# Substitutions in a minibinder against a Rap1a domain protein

The target was a Rap1a immunity protein domain-containing protein from a Marinimicrobia bacterium, possibly represented by a single domain. Its site was a largely helical surface combining glycines and hydrophobic side chains with some polar residues.

Target sequence: MKKYLIVLLFNLVLCNGQSPRGIDLLSDMAESNKNEVYVYWIGTVNGTLEGYKFGSEFALDMLAKDGIITERDKTVYLEALKFKIPNNVTEQKLFNIVWRYINKHPEKRHMDLSTLTFMAINESFK

The binder had 63 residues, with a short first helix, a long second helix and flanking loops.

Starting sequence: MYRPKLSDDQKRRVRFLLENVPNPEGIDPEILEYILVVAVRFVGLYHRIHERLFGGKFGRRFR

In silico complex, binder last:
Amino acid sequence: MKKYLIVLLFNLVLCNGQSPRGIDLLSDMAESNKNEVYVYWIGTVNGTLEGYKFGSEFALDMLAKDGIITERDKTVYLEALKFKIPNNVTEQKLFNIVWRYINKHPEKRHMDLSTLTFMAINESFK
Amino acid sequence: MYRPKLSDDQKRRVRFLLENVPNPEGIDPEILEYILVVAVRFVGLYHRIHERLFGGKFGRRFR
């Protein structure tokens, strides 16, 4: 019964919407110092990593289930795909890293926030 | 293997990840691409759900 809601949500995602961009984050942060704006964008940035993690794990599970990769391959691939972010990096610190990256690179502000998040992580922790 | 259709924006994100995943060595390129396509779609799903649940309180960025 709840499966229809989940299937409907997937179909709504296939109906496009604009992805958040670096300039959207900058514009909101410049216009307001309110905590709820900060919390919203912390969630958006950290959600990029959660979506990447869940999506890659889901894909690996499906490949293993279909016999395309072994369970050993799944374990190896999961570790290979993981961005190495130190354990002492909080959600707030990660957001601040991304925010600084976008301010530092004005030529990239038009890009989608997910790409900017990965770029910032690679610059900071590679 | 099923190959979903991608928007130009999604293709760009997948291409970036293909070039920048931490340790791509030893993963079949077609398998890696499949994984990253799924990952990009789930990132997009999260952002749309997050916006629908929490974005209305601050005005519209995506509508």
């Amino acid at each position: 019964m709840k499966k229809y809601l989940i299937v409907l949500l997937f179909n709504l995602v296939l109906c496009n919407g604009q992805s958040p961009r670096g300039i959207d984050l900058l514009s909101d942060m410049a216009e307001s110092n309110k905590n709820e704006v900060y919390v919203y964008w912390i969630g958006t940035v950290n959600g990029t990593l959660e979506g990447y993690k869940f999506g890659s794990e889901f894909a690996l599970d499906m490949l293993a289930k279909d016999g395309i990769i072994t369970e050993r391959d799944k374990t190896v691939y999961l570790e290979a795909l993981k961005f190495k972010i130190p354990n002492n990096v909080t959600e707030q610190k990660l957001f601040n890293i991304v925010w600084r990256y976008i301010n530092k690179h004005p030529e990239k502000r038009h890009m989608d926030l997910s790409t900017l998040t990965f770029m910032a992580i690679n610059e900071s922790f590679k | 293997m099923y190959r979903p259709k991608l928007s130009d924006d999604q293709k760009r994100r997948v291409r970036f990840l293909l070039e920048n995943v931490p340790n791509p060595e030893g993963i079949d390129p077609e398998i890696l691409e499949y994984i990253l396509v799924v990952a990009v779609r789930f990132v997009g799903l999260y952002h749309r759900i997050h916006e629908r649940l929490f974005g209305g309180k601050f005005g519209r960025r995506f509508r």

All structures and changes in binding were computed, and none was checked by measurement. Each variant was built on and compared with the best design so far, and substitutions were carried forward only where stated.

## The hydrophobic faces of the helices

L36F replaced a second-helix leucine that only grazed target Y52. It was predicted to boost binding and was carried forward. The new ring packed against target Y52 and L81, probably filling hydrophobic space that leucine could not. The connecting loop lost a backbone hydrogen bond to target A80 but gained packing on target V76 and Y77.

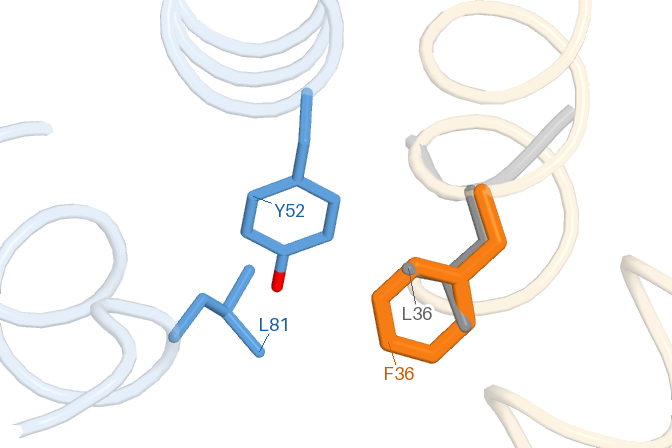
L36F beside target Y52 and L81, with the old side chain gray, the new one orange and target residues blue. These views use one predicted model apiece and draw its polar contacts as dashes; the text follows the consensus of the predictions, so the two can differ.

In the first helix, F16M exchanged a ring that lay against target T115, F118 and M119. The prediction was deleterious. Methionine retained only target T115, suggesting that this patch needed the breadth of an aromatic ring.

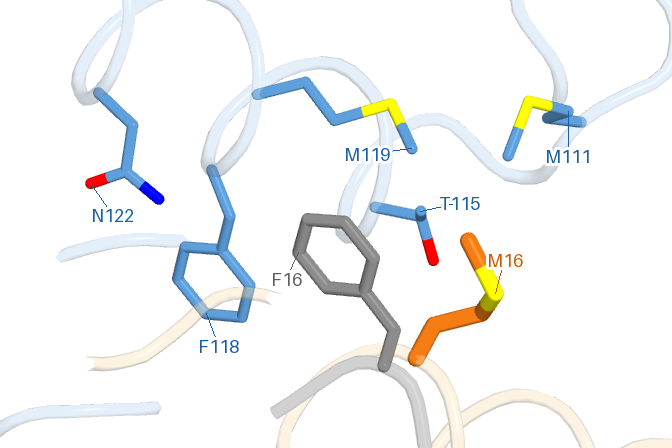
F16M with target T115, F118 and M119.

I31L, F42M and E51V altered the second helix, where I31 touched target I68, F42 covered target G51, F54, G55 and F58, and E51 brushed target Y40. Together they were predicted to be neutral. Binder L31 added target L63 and V51 packed against target Y40, while M42 lost target F58, so gains and losses may have cancelled.

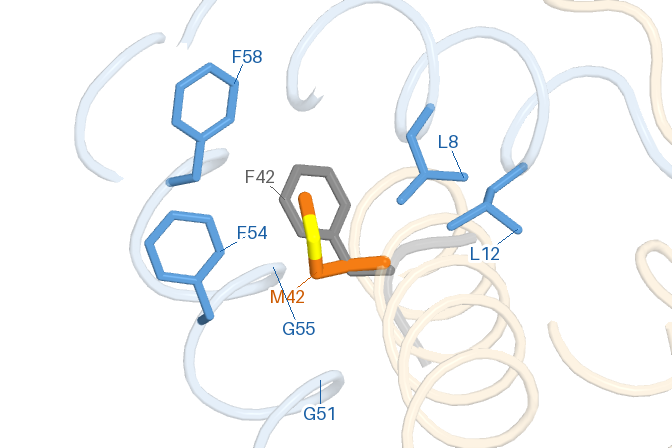
F42M with target G51, F54, G55 and F58.

## The loops and interface edges

R60Y removed a tail arginine that formed a salt bridge with target D28 and rested on target Y40. Predicted binding was essentially unchanged. Tyrosine met target V37 instead, perhaps replacing the old contacts with packing of similar value.

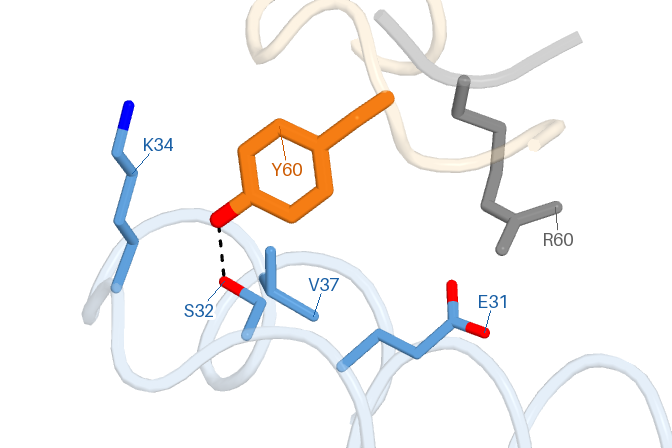
R60Y near target K34 and V37, with the old binder laid onto the new pose.

M1N, E25D and I27R changed loop residues: M1 had touched target L63, E25 target V76 and Y77, and I27 target Y77 and L81. The variant was predicted to diminish binding. Binder R27 kept target Y77 and paired with target D73, but N1 and D25 made no lasting contacts. New salt bridges apparently did not repay the lost nonpolar packing.

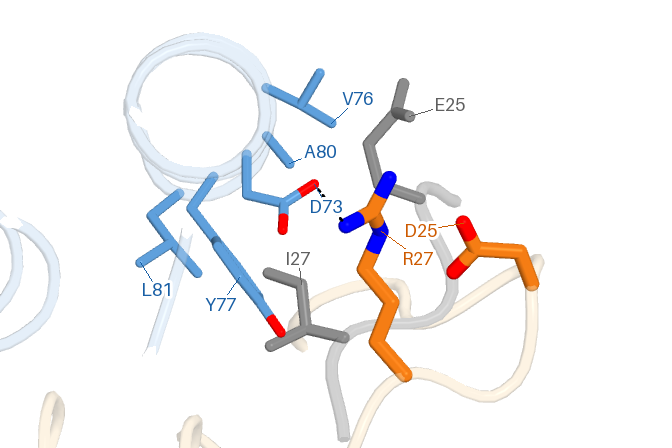
I27R and E25D with target D73, V76, Y77 and L81.

R41Y and L45H in the second helix were combined with R60Y. Binder R41 had skimmed target V13, L45 had no stable partner, and R60 had engaged target D28 and Y40. This set was predicted to be beneficial and became the best design so far. Binder H45 packed against target F10, Y41 lightly touched target N11, and Y60 lacked a steady contact. Because R60Y alone had been neutral, the helix substitutions probably contributed, though neither was isolated.

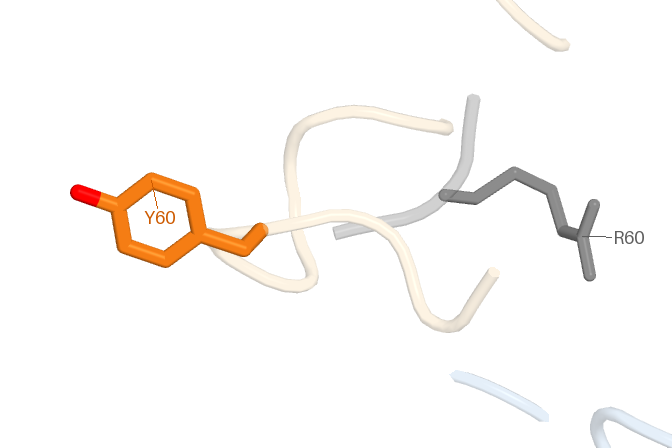
R60Y, with the old binder laid onto the new pose and no target residue close enough to draw.

## The helices and chain ends

Q10L, N20I and Y46W spanned both helices. Binder Q10 had no regular partner, N20 touched target F118, and Y46 lay over target E50, G51 and F54. Predicted binding diminished. Although I20 added target M119 and N122, W46 touched only target G47, and L10 stayed free. The bulkier indole may have fitted the target helix poorly.

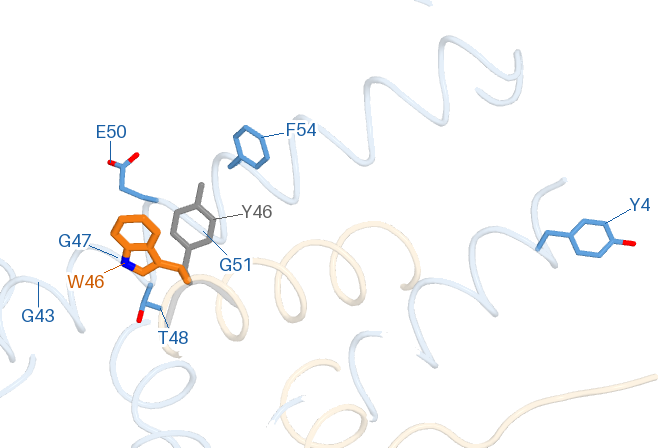
Y46W with target G47, E50, G51 and F54.

R12A shortened a first-helix arginine that had no persistent target contact. The substitution was predicted to be neutral. Alanine made none either, consistent with a position that contributed little.

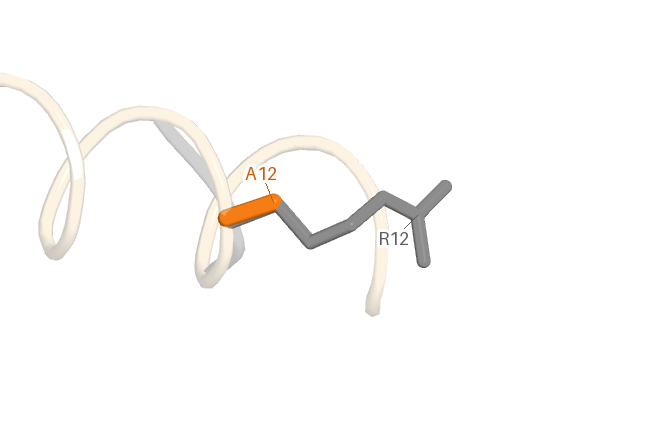
R12A, with no target residue close enough to draw.

M1F, H50S and R63L changed both ends and the second helix. Binder M1 had touched target L63, D66 and I68, and R63 was free. H50 had packed against target Y40, G43 and T44, hydrogen bonding to T44 and the Y40 backbone. The combination was predicted to be deleterious. Serine kept only the bond to target T44, F1 lost target D66, and binder L63 remained free. Losing the histidine's close fit was a plausible cause.

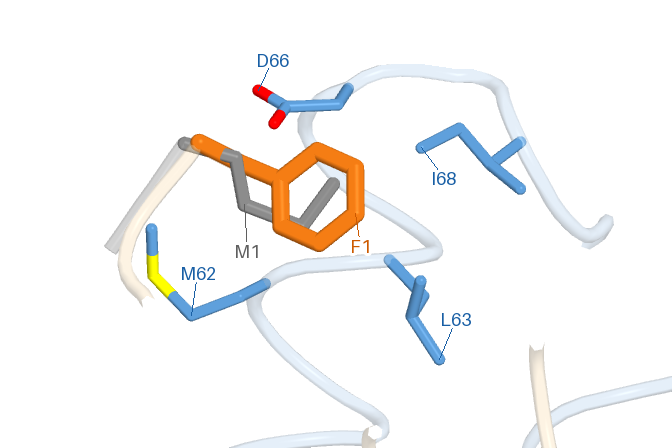
M1F with target M62, L63, D66 and I68.

## The long helix and its neighbors

L32F enlarged a second-helix leucine that rested on target L81. It was predicted to diminish binding. The ring scarcely reached that residue, and nearby binder I35 lost target L63, suggesting that the extra bulk disturbed an existing fit.

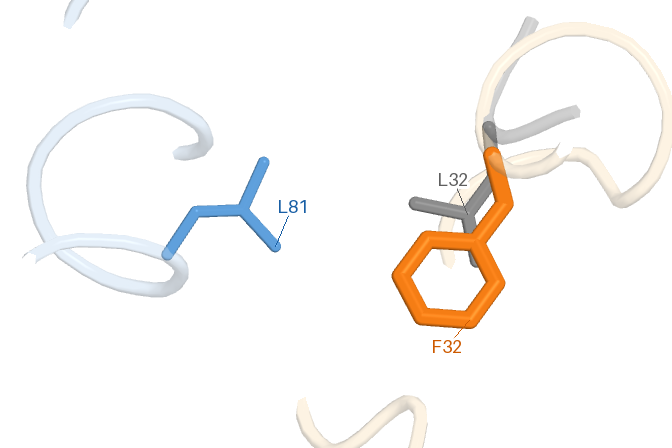
L32F beside target L81.

V21T, Y34F and R48P came together. Loop residue V21 had contacted target F118; in the second helix, Y34 lay on target A59 and L63, and R48 grazed target N16 and G17. The predicted effect was strongly deleterious. Binder F34 preserved its packing, but T21 only brushed target L81, P48 had no partner, and the binder shifted on the target. Proline, lacking a backbone hydrogen bond donor, may have distorted the helix.

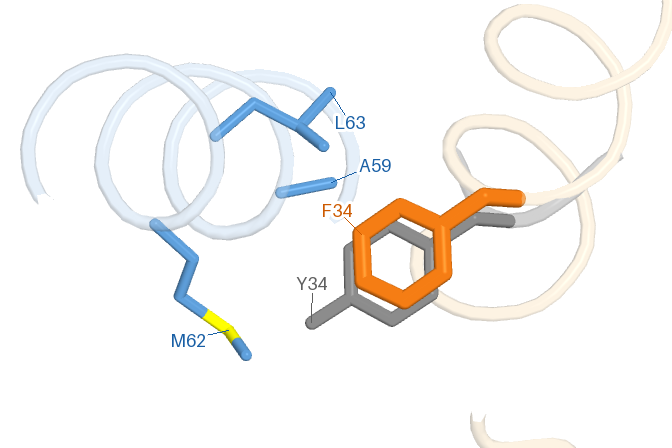
Y34F with target A59, M62 and L63.

F16M, F42L and F62S removed aromatic rings: F16 from target T115, F118 and M119, F42 from target V7, F54 and G55, and the tail's F62 from target V37. Predicted binding diminished sharply. The binder moved, with M16 against target M111, L42 hardly reaching target G55, and S62 detached. Losing several broad contacts at once probably unseated it.

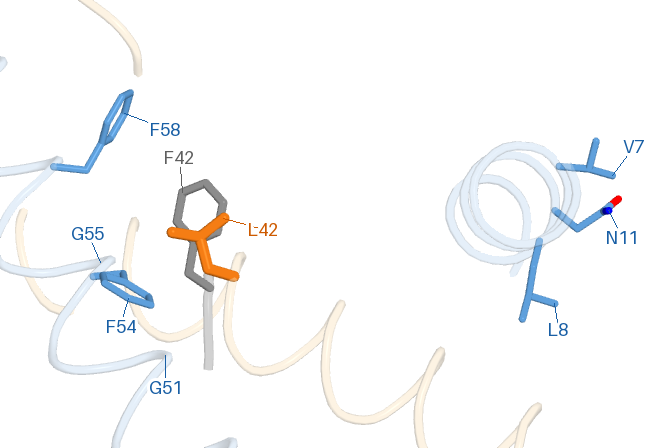
F42L with target V7, F54 and G55.

M1I, F16L and E51P replaced residues that touched, respectively, target L63, D66 and I68; target T115, F118 and M119; and target Y40. They were predicted to be strongly deleterious. Binder I1 packed against target M62, L63 and D66, but L16 only skimmed target M111 and T115, and both P51 and neighboring H50 lost target Y40. The missing ring and a helical proline were both plausible causes.

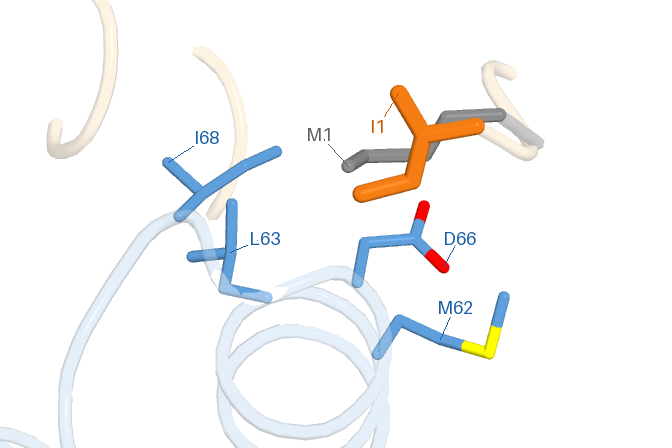
M1I with target M62, L63, D66 and I68.

L6Q and R63N changed loop residues without steady contacts, while H50F replaced the histidine held against target Y40, G43 and T44. This variant was predicted to diminish binding. The loop positions stayed free, and F50 packed against target Y40 and G43 without hydrogen bonds. Together with the serine variant, this suggested that position 50 needed both a ring and polar atoms.

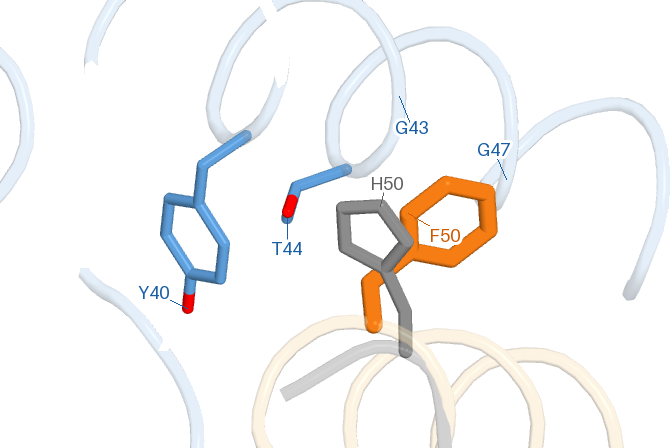
H50F with target Y40, G43 and T44.

Y34L exchanged the second-helix tyrosine lying on target A59 and L63. The prediction was deleterious. Leucine kept only target L63. Phenylalanine had retained both contacts, so the ring's reach probably mattered more than the hydroxyl.

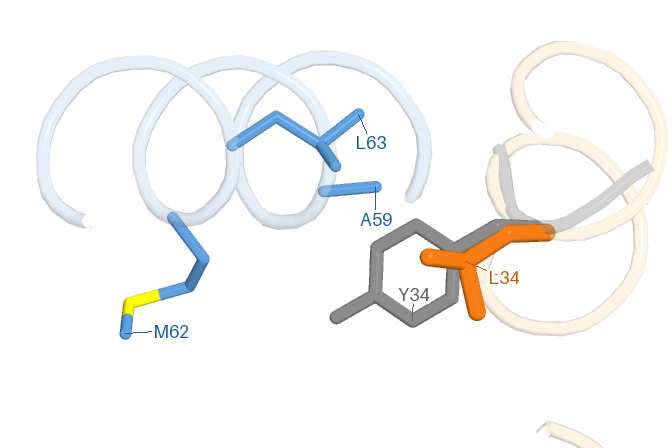
Y34L with target A59, M62 and L63.

## The surface around target F118

R13V, H45L and R63M were made together. First-helix R13 had hydrogen bonded to target S19 and formed a salt bridge with target D112, H45 touched target F10, and R63 was free. The variant was predicted to boost binding and was carried forward. Binder V13 packed against target D112, S114 and F118, L45 met target N11, and M63 remained free. Binder L17 also gained target Y52 and F118. Closer first-helix packing may have outweighed the lost polar bonds, although no substitution was tested alone.

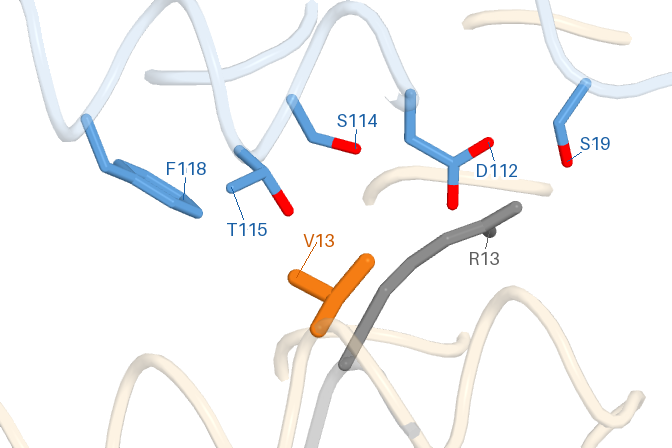
R13V with target S19, D112, S114 and F118.

Y34L, Y41H and V43Y altered the second helix, where Y34 touched target A59 and L63, Y41 target N11, and V43 target T48, G51 and Y52. They were predicted to diminish binding greatly. Binder L34 and H41 largely lost contact, while Y43 gave up target Y52 and reached target S114 and F118. Binder Y46 changed partners too, so crowding at position 43 may have compounded the cost of Y34L.

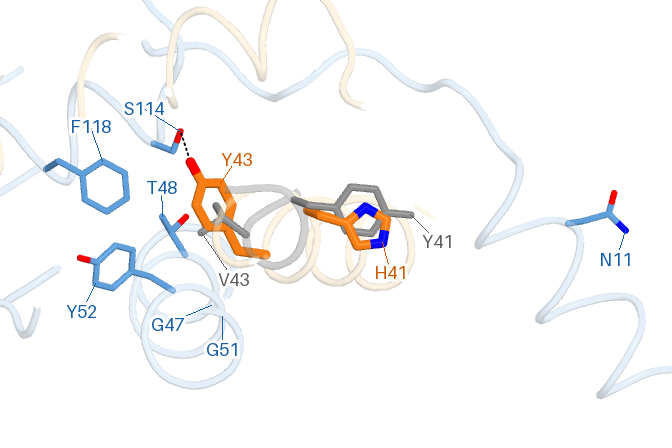
V43Y and Y41H with target N11, T48, Y52 and F118.

V21A trimmed a loop valine that leaned on target F83. It was predicted to be neutral. Alanine made no lasting contact, suggesting that this peripheral packing was dispensable.

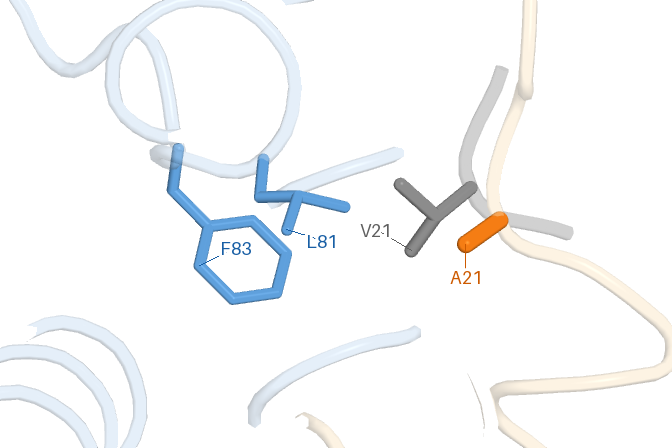
V21A near target L81 and F83.

## The whole interface

The best design overall carried R13V, L36F, R41Y, R60Y and R63M, with position 45 restored to leucine. It was predicted to bind far better than the starting design, and its interface was modelled with confidence.

Final sequence: MYRPKLSDDQKRVVRFLLENVPNPEGIDPEILEYIFVVAVYFVGLYHRIHERLFGGKFGYRFM

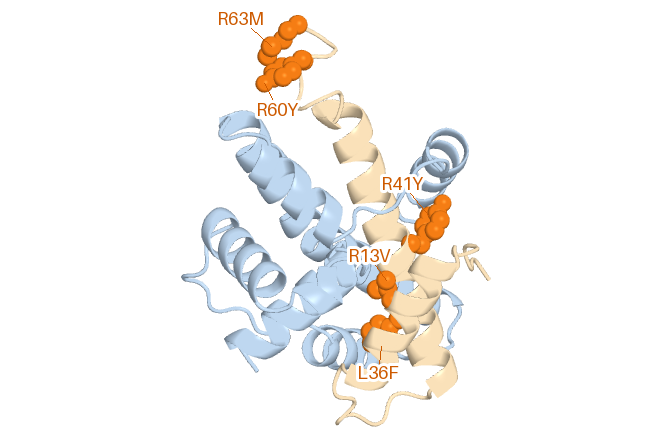
The final complex, with the target pale blue, the binder pale orange and side chains that differ from the start as orange spheres.

The predictions favored a long binder helix with a closely fitted hydrophobic face. Aromatic Y34, F42 and Y46 covered the target helix around its A59, G55 and G51, where small residues leave room for rings. Binder F36 bridged target Y52 and L81, supported by aliphatic L32, I35 and V43. At the polar end, binder H47 and H50 supplied both packing and hydrogen bonds around target T44. On the short helix, the predictions favored aromatic F16 and, less certainly, compact V13 beside target F118.

Binder positions 12, 21 and 60 tolerated the single substitutions tried. The predictions argued against removing the rings at 16 and 34 or enlarging L32. On the weaker evidence of combined variants, they also disfavored prolines in the long helix, a bulky residue at 43, replacement of H50, and polar residues in place of hydrophobic loop contacts.